User: The target is a predicted ester cyclase from Thermomonosporaceae.

Target sequence: MTDKDLARTNKEILRRYYARASGRRDDAADDRLAEFFHEDVELPANTLPHGRQGLEGLREHNRYMRTVLAGGPPTVEAMIAEGDKVAVRLTLRGRVIGELMGLRPSDKEFEIEEHMIFTFRNGKVSRVDRVADRYALVEQVGQGSISIG

Starting minibinder: SVEALVELVRERYGITDPRDLSTARYFLRQPEVRILLRGASDEELAAAAARFVERWRRFREREQ

The two are predicted to dock like this:
């Protein structure tokens, strides 16, 4: 498979991933993450406490986030592929519904950018890198969130 | 420093499990916390970290 064919195939895999309700919706969607991610997928070092790795780490992350955030699926704004990597620019929308890193529940909605790089191996994701606009998050919904006690 | 704050969490809240201290360290390093808490005292930071440790522990207990 040529480098161009690989990039096109990997983009199509991610388009299917984002078209589904997977990742944000429920435990059944998390069970299907194995269709898209390797069991040993490498996550960013600071994704979750204790540095848990692999697909179960991703499932745990998603379950935790559902306890503190509510929102719709991300909007894919751009997707660019080269080699074994696909870069994605997302818009995330939602509301804080539980305490998240010092942020208290709020009736304000946020709208922030997140950038992802997915590294593929044999048609599945083997590594995820991400950066979310956390300053914008705090600015939009963080007023009065941290209190003592 | 983050390590000084983690030690305060250990001393003030009796949190000695290495995994729980790692959880406190994770919390204290998050950008949201650094932005929101830029004017907070060490005691306020340690209290918030201890609360996050308890919340994370309870979440994980439900997951087993």
């Amino acid at each position: 498979m040529t480098d161009k064919d690989l990039a096109r195939t990997n983009k199509e895999i991610l388009r299917r991933y984002y078209a589904r309700a997977s990742g944000r919706r429920d435990d059944a969607a998390d069970d299907r993450l194995a269709e898209f991610f390797h069991e040993d997928v490498e996550l960013p070092a600071n994704t979750l406490p204790h540095g848990r790795q692999g697909l179960e780490g991703l499932r745990e992350h998603n379950r935790y986030m559902r306890t503190v955030l509510a929102g719709g699926p991300p909007t894919v704004e751009a997707m660019i592929a080269e080699g074994d990597k696909v870069a994605v620019r997302l818009t995330l929308r939602g509301r804080v519904i539980g305490e998240l890193m010092g942020l208290r529940p709020s009736d304000k909605e946020f709208e922030i950018e997140e950038h992802m790089i997915f590294t593929f191996r044999n048609g599945k994701v083997s590594r995820v890198d991400r950066v979310a606009d956390r300053y914008a998050l705090v600015e939009q919904v963080g007023q009065g969130s941290i209190s003592i006690g | 420093s983050v390590e000084a704050l983690v030690e305060l969490v250990r001393e003030r809240y009796g949190i000695t499990d290495p995994r729980d201290l790692s959880t406190a360290r994770y919390f204290l390093r998050q950008p949201e916390v650094r932005i929101l808490l830029r004017g907070a005292s060490d005691e306020e930071l340690a209290a918030a970290a201890a609360r996050f440790v308890e919340r994370w522990r309870r979440f994980r207990e439900r997951e087993q």

Advisor: All structures and effects here come from computational prediction, and none has been confirmed by experiment.

User: What happens with F52→Q and E63→Q in the binder?

Advisor: This mutant is predicted to bind worse, so the starting design remains the baseline. Binder F52 packs against target P49 and M101, whereas Q52 hydrogen-bonds to target Y64 instead. At binder position 63, a salt bridge to target R63 becomes a hydrogen bond. Losing either the nonpolar packing or the charge pair could be responsible.

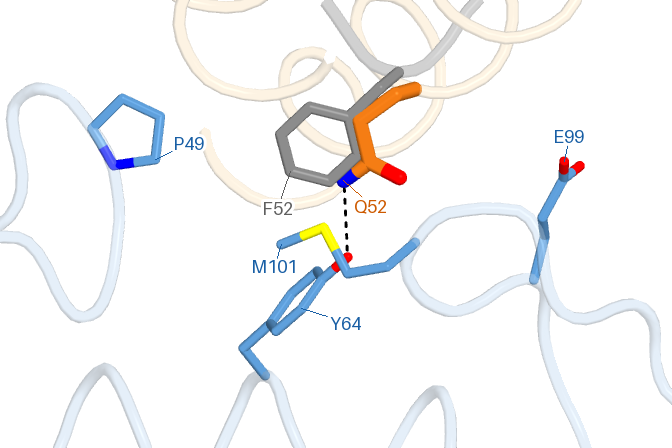
F52→Q near target P49, Y64 and M101, with the old side chain gray, the new one orange and target residues blue. Each close-up shows one of several predicted models, with close polar atoms joined by dashes; the text follows the consensus of the predictions, so the two can differ.

User: What about E32→R with L36→A, both in the binder's third helix?

Advisor: Predicted affinity increases, and this becomes the baseline. R32 still lies against target M101 and R134, but loses V138 and replaces the salt bridge to R134 with a like-charge pairing. The smaller A36 keeps target G102 and L103 while giving up V138 and S145. Binder L37 now reaches G102, and R55 reaches Y64. The helix may settle more comfortably, though this pair alone cannot show which substitution helps.

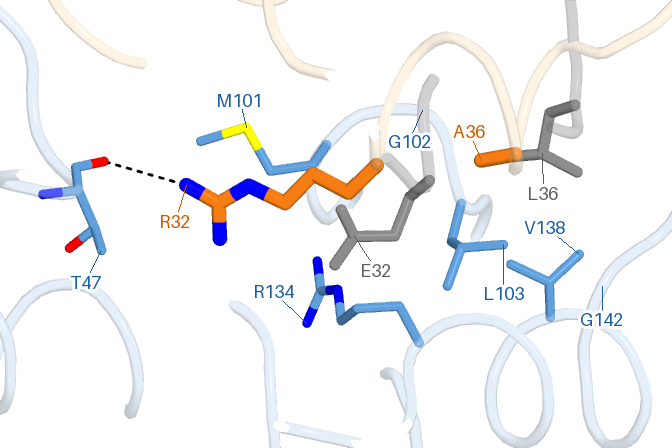
E32→R and L36→A near target M101, G102, L103, R134 and V138.

User: And L37→Y, next along that helix?

Advisor: It is predicted to weaken binding sharply. Y37 keeps leucine's contact with target G102 and adds a hydrogen bond to target E99. However, binder I35, A36 and R55 lose their packing on V138, L103 and Y64, respectively. The larger ring may push its neighbors out of place.

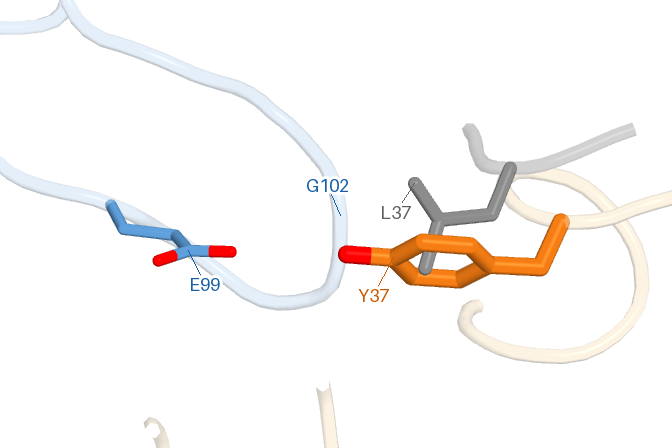
L37→Y beside target E99 and G102.

User: How does R19→K with A48→L fare?

Advisor: Predicted affinity falls steeply. In the second helix, binder R19 only grazes target H50, while K19 packs against it and makes a backbone hydrogen bond. In the fourth, A48 has no stable contact and L48 just brushes target E99. Binder R55 loses Y64, but these changes hardly explain so large a drop.

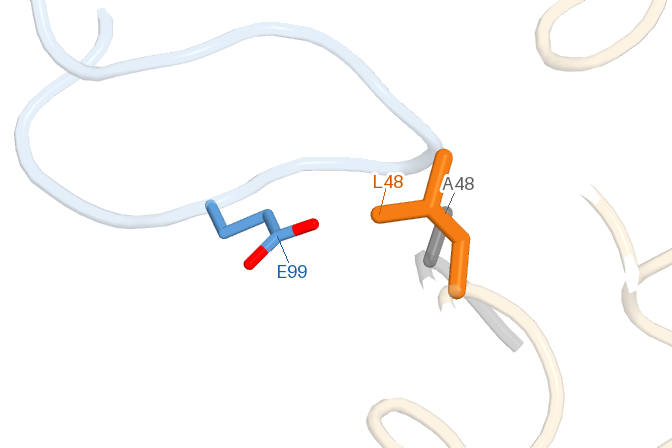
A48→L near target E99.

User: What do R51→Y and F59→Q do in the fourth helix?

Advisor: The mutant is predicted to bind far worse, with no reliable placement on the target. In the baseline, binder R51 forms a salt bridge with target E99, and F59 rests on target E60, R63 and Y64. Removing the charge or the broad ring could be costly, but the new contacts are unknown.

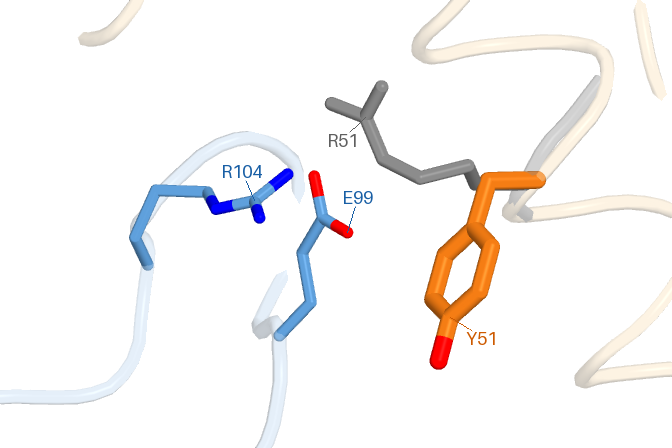
R51→Y near target E99 and R104, with the mutant superimposed on the baseline's pose.

User: Suppose the substitutions are A48→V and F52→W?

Advisor: Together they are predicted to weaken binding greatly, and the binder's position becomes uncertain. Tryptophan may not fit where binder F52 meets target P49 and M101. Valine also suits a helix less well than alanine, so either could contribute.

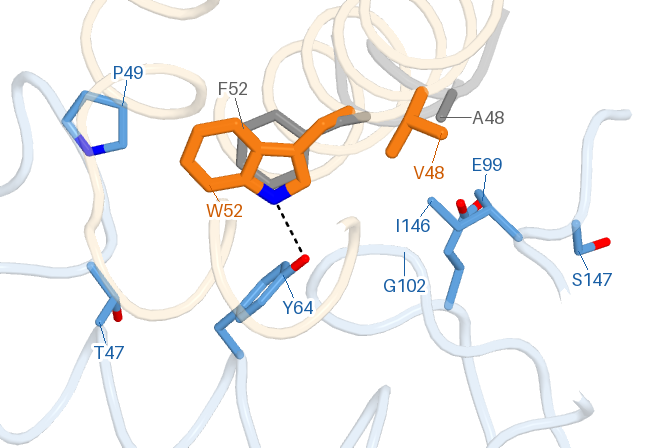
A48→V and F52→W near target P49, Y64, E99 and G102.

User: What about L37→F?

Advisor: Predicted affinity decreases. F37 still touches target G102, and binder I35 gains R134, but A36 loses L103 and R55 loses Y64. Those losses also occur with tyrosine, which suggests that an aromatic ring fits this spot less well than leucine.

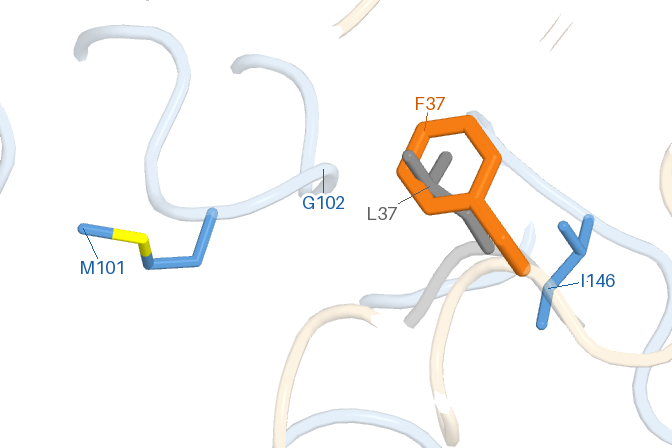
L37→F beside target M101, G102 and I146.

User: And R19→Y on its own?

Advisor: This is predicted to strengthen binding and is carried into the baseline. Where arginine only skims target H50, Y19 packs against it and makes a backbone hydrogen bond. Binder R55 also gains target G98. A flat ring may suit the histidine, although K19 makes similar contacts alongside A48→L, so those contacts alone do not guarantee a gain.

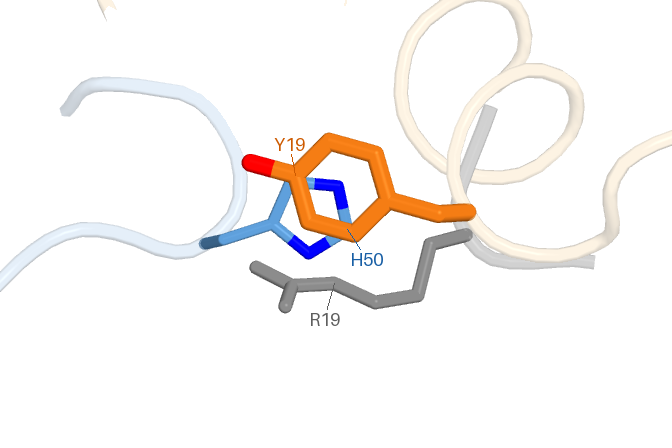
R19→Y beside target H50.

User: What does F52→H do?

Advisor: The mutant is predicted to bind much worse. Binder F52 sits against target P49 and M101, but H52 makes only glancing contact with them and with Y64. Histidine is smaller and more polar, and probably covers this nonpolar patch poorly.

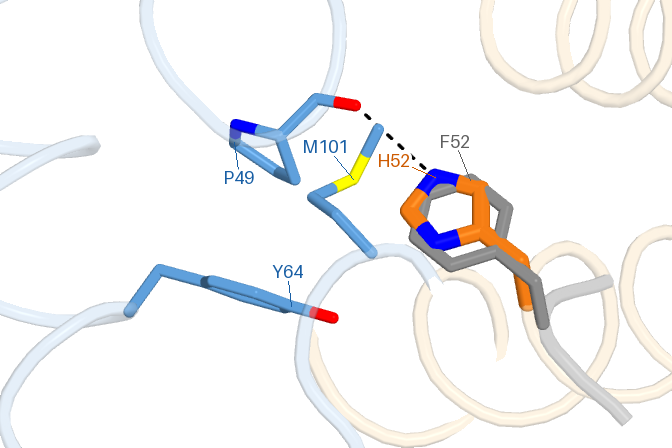
F52→H near target P49, Y64 and M101.

User: How about T23→V with R38→D?

Advisor: Predicted affinity rises, making this the new baseline. In the second helix, binder V23 keeps threonine's packing on target P49 but cannot make its hydrogen bond to H50. In a binder loop, R38 has a backbone-to-backbone hydrogen bond with target I146, while D38 has no lasting contact. A nonpolar valine may suit the proline, but the contacts do not explain the gain or separate the substitutions.

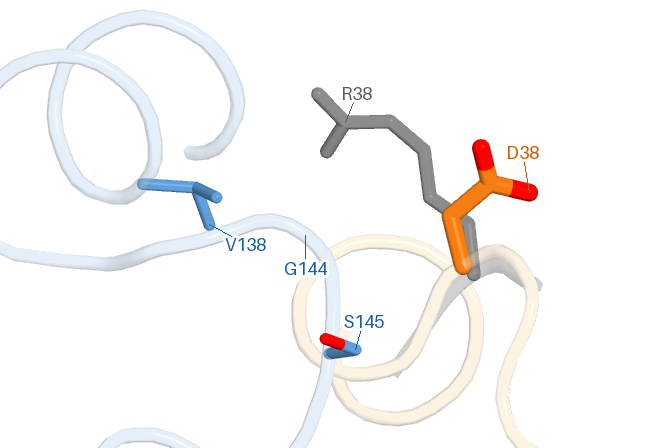
R38→D near target V138, G144 and S145.

User: What if R32→K?

Advisor: Predicted binding is essentially unchanged, and the baseline keeps R32. Lysine stays against target R134 and makes a backbone hydrogen bond with it, but loses M101, while binder Y26 loses its packing on N46. Either long, positively charged side chain seems acceptable here.

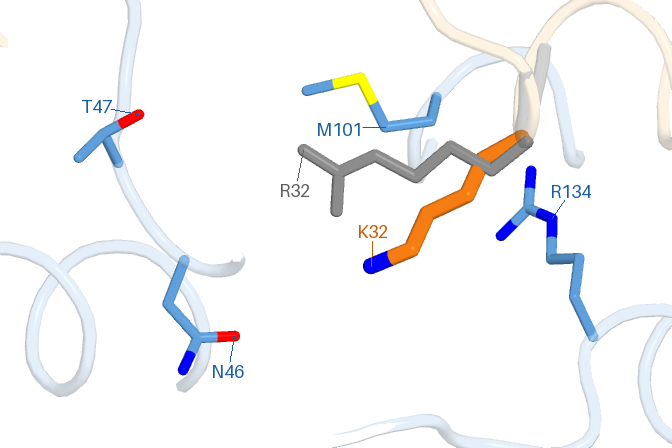
R32→K near target N46, T47, M101 and R134.

User: And Y26→A in the second helix?

Advisor: Predicted affinity drops sharply. Binder Y26 hydrogen-bonds to the backbone of target N46 and T47 and packs against N46, L48 and P49. Alanine retains only P49, and elsewhere binder F52 loses M101 and I35 loses R134. The tyrosine appears to anchor the binder on this target loop.

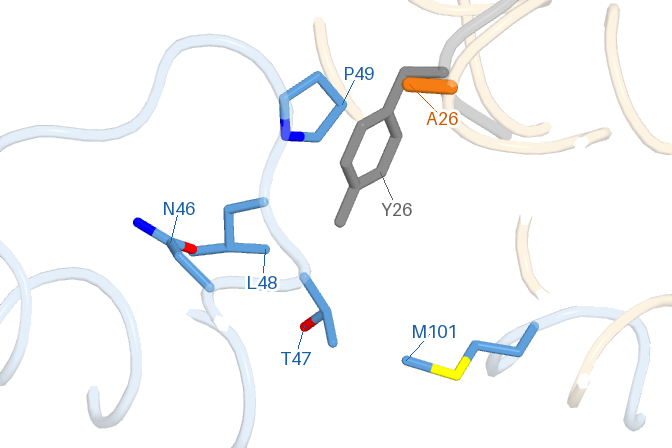
Y26→A beside target N46, T47, L48 and P49.

User: What comes of R55→Q with F59→L?

Advisor: The pair is predicted to weaken binding substantially. Binder R55 stretches across target Y64, V68 and G98, whereas Q55 makes a hydrogen bond to the E99 backbone instead. L59 keeps target R63 and Y64 but loses E60. Nearby, binder W56 shifts from Y64 to E60, and F52 gains Y64. The smaller side chains may cover the target helix less well, though their effects cannot be separated.

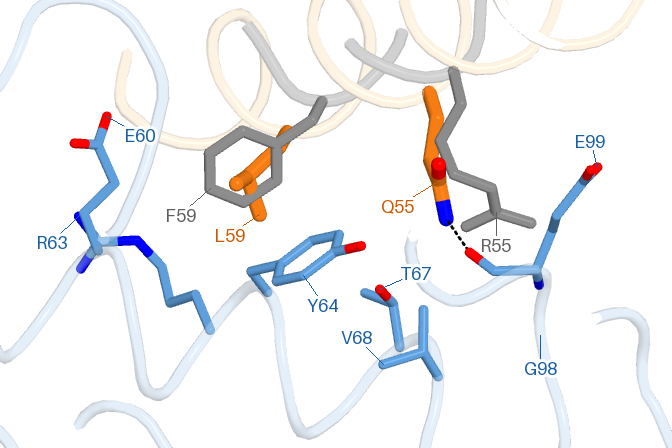
R55→Q and F59→L near target E60, R63, Y64, V68, G98 and E99.

User: What about Y19→E with Y26→F?

Advisor: This mutant is predicted to bind far worse. Binder E19 only brushes target H50, which Y19 packs against. F26 still rests on the loop at target T47, L48 and P49, but without the hydroxyl it loses the hydrogen bonds to the N46 and T47 backbone. Binder I35 and R55 also lose packing. Both substitutions remove plausible supports, so neither can take the blame alone.

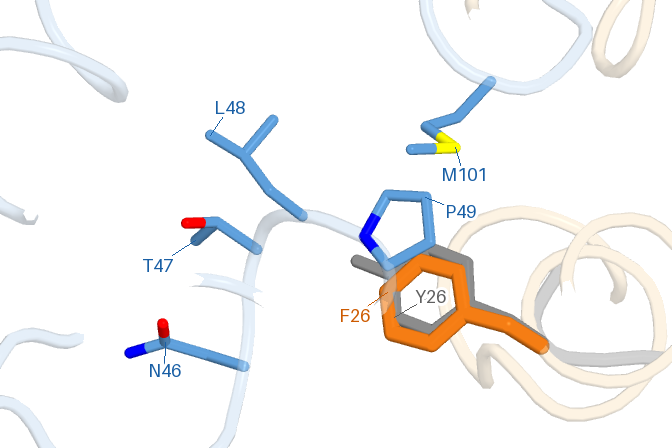
Y26→F beside target N46, T47, L48 and P49.

User: What happens with A36→L, restoring the starting residue?

Advisor: Predicted affinity decreases. Binder A36 sits against target G102 and L103, while L36 meets M101, R134 and V138 instead. Binder R32 gains a hydrogen bond to the T47 backbone, but R55 loses V68. This isolates position 36 and suggests that alanine contributes to the earlier gain, perhaps by letting the helix lie close to the target loop.

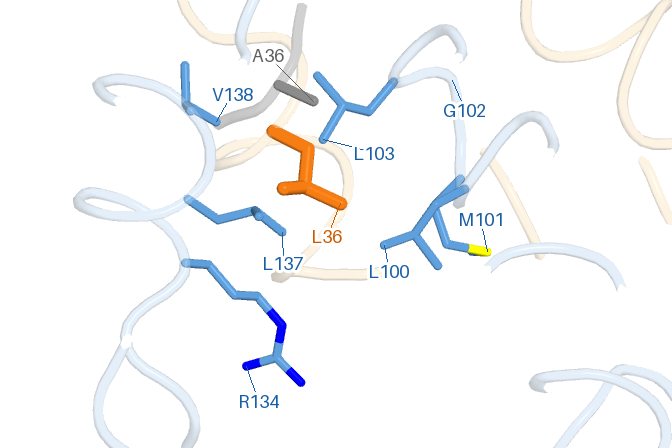
A36→L near target M101, G102, L103, R134 and V138.

User: And A48→P with F52→H?

Advisor: The combination is predicted to weaken binding severely, leaving no dependable model of the complex. H52 by itself already loosens the packing on target P49 and M101. Binder A48 makes no stable target contact, but proline lacks the backbone NH that a helix needs and may distort the fourth helix.

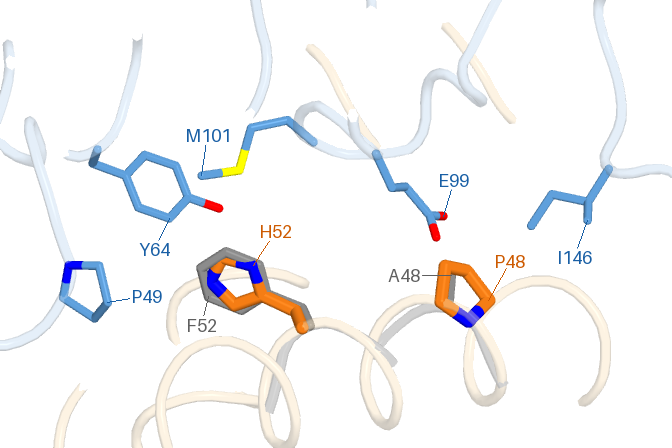
A48→P and F52→H near target P49, Y64, E99 and M101, overlaid on the baseline's pose.

User: How does Y26→L with I35→F fare?

Advisor: It is predicted to bind much worse, and its docking is uncertain. Leucine cannot supply binder Y26's hydrogen bonds to the target backbone. Binder I35 normally nestles against target R134, Y135 and V138, where a ring might crowd, but that effect is not isolated.

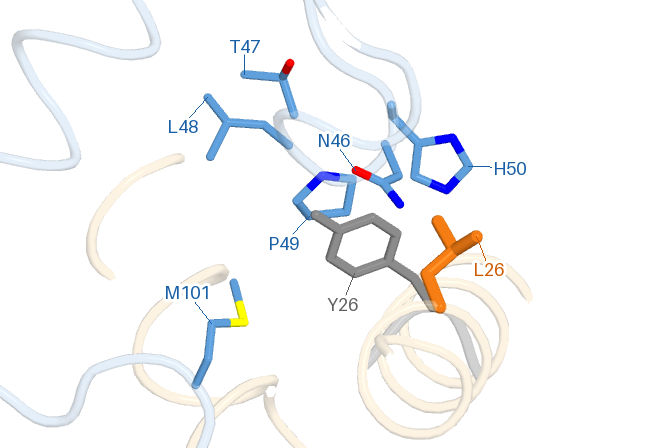
Y26→L near target N46, T47, L48 and P49, overlaid on the baseline's pose.

User: What about Y26→I alone?

Advisor: Predicted affinity plunges, again without a trustworthy binding position. Isoleucine has neither the ring that lies on target N46, L48 and P49 nor the hydroxyl. Together with the other mutants at this position, it suggests that nonpolar bulk cannot stand in for tyrosine.

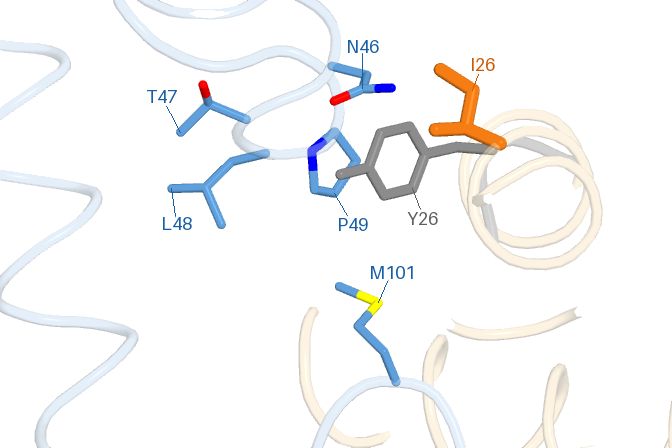
Y26→I near target N46, T47, L48 and P49, with the mutant placed in the baseline's pose.

User: And Q30→R with R62→Y?

Advisor: These are predicted to weaken binding greatly, and the mutant cannot be placed reliably. Binder Q30, in a loop, only skims target N46 and M101, and R62, in the fourth helix, just reaches target T67. Such light contacts do not explain the loss.

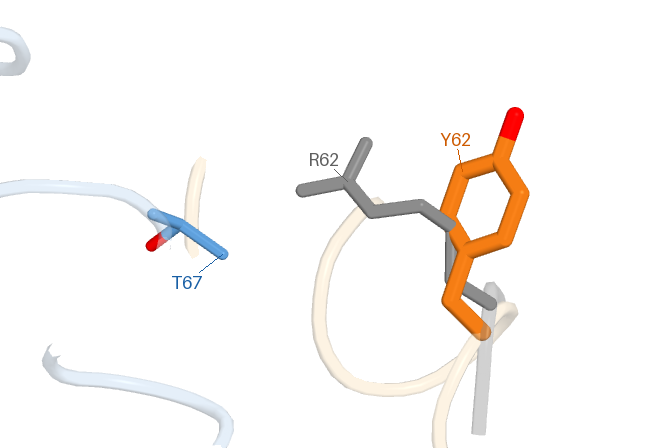
R62→Y near target T67, superimposed on the baseline's pose.

User: Which design is best overall, and what does this target want from a binder?

Advisor: The best carries R19→Y, T23→V, E32→R, L36→A and R38→D. It is predicted to bind far better than the starting design, with a confidently modelled interface.

Its sequence is: SVEALVELVRERYGITDPYDLSVARYFLRQPRVRIALDGASDEELAAAAARFVERWRRFREREQ

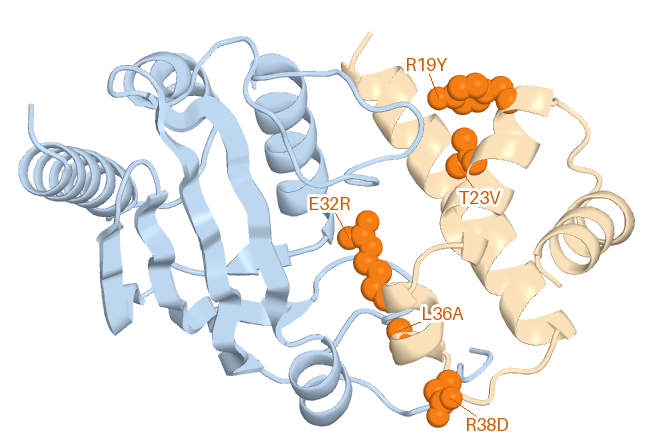
The final complex, with the target pale blue, the binder pale orange and side chains that differ from the start as orange spheres.

The predictions favor a binder that grips the target's N46–H50 loop and the loop around M101. On the first, they favor tyrosine at binder position 26, which combines ring packing with hydrogen bonds to the target backbone, and tyrosine at 19 against H50. V23 lies on P49, although its benefit is not separated from that of D38. Phenylalanine at binder 52 spans P49 and M101, and every mutant that replaces it is predicted to bind worse.

Along the third helix, the predictions favor alanine at 36 and leucine at 37 beside target G102, with arginine or lysine at 32. The best design also keeps F27 and V33 on M101, I35 against Y135 and V138, R51 paired with E99, and R55, W56 and F59 around Y64. These are either untested or changed only in pairs, so their individual roles are less certain.

The predictions argue against replacing Y26, putting a polar residue at 52, enlarging 36 or placing an aromatic ring at 37. They also caution against trading established packing for a new hydrogen bond.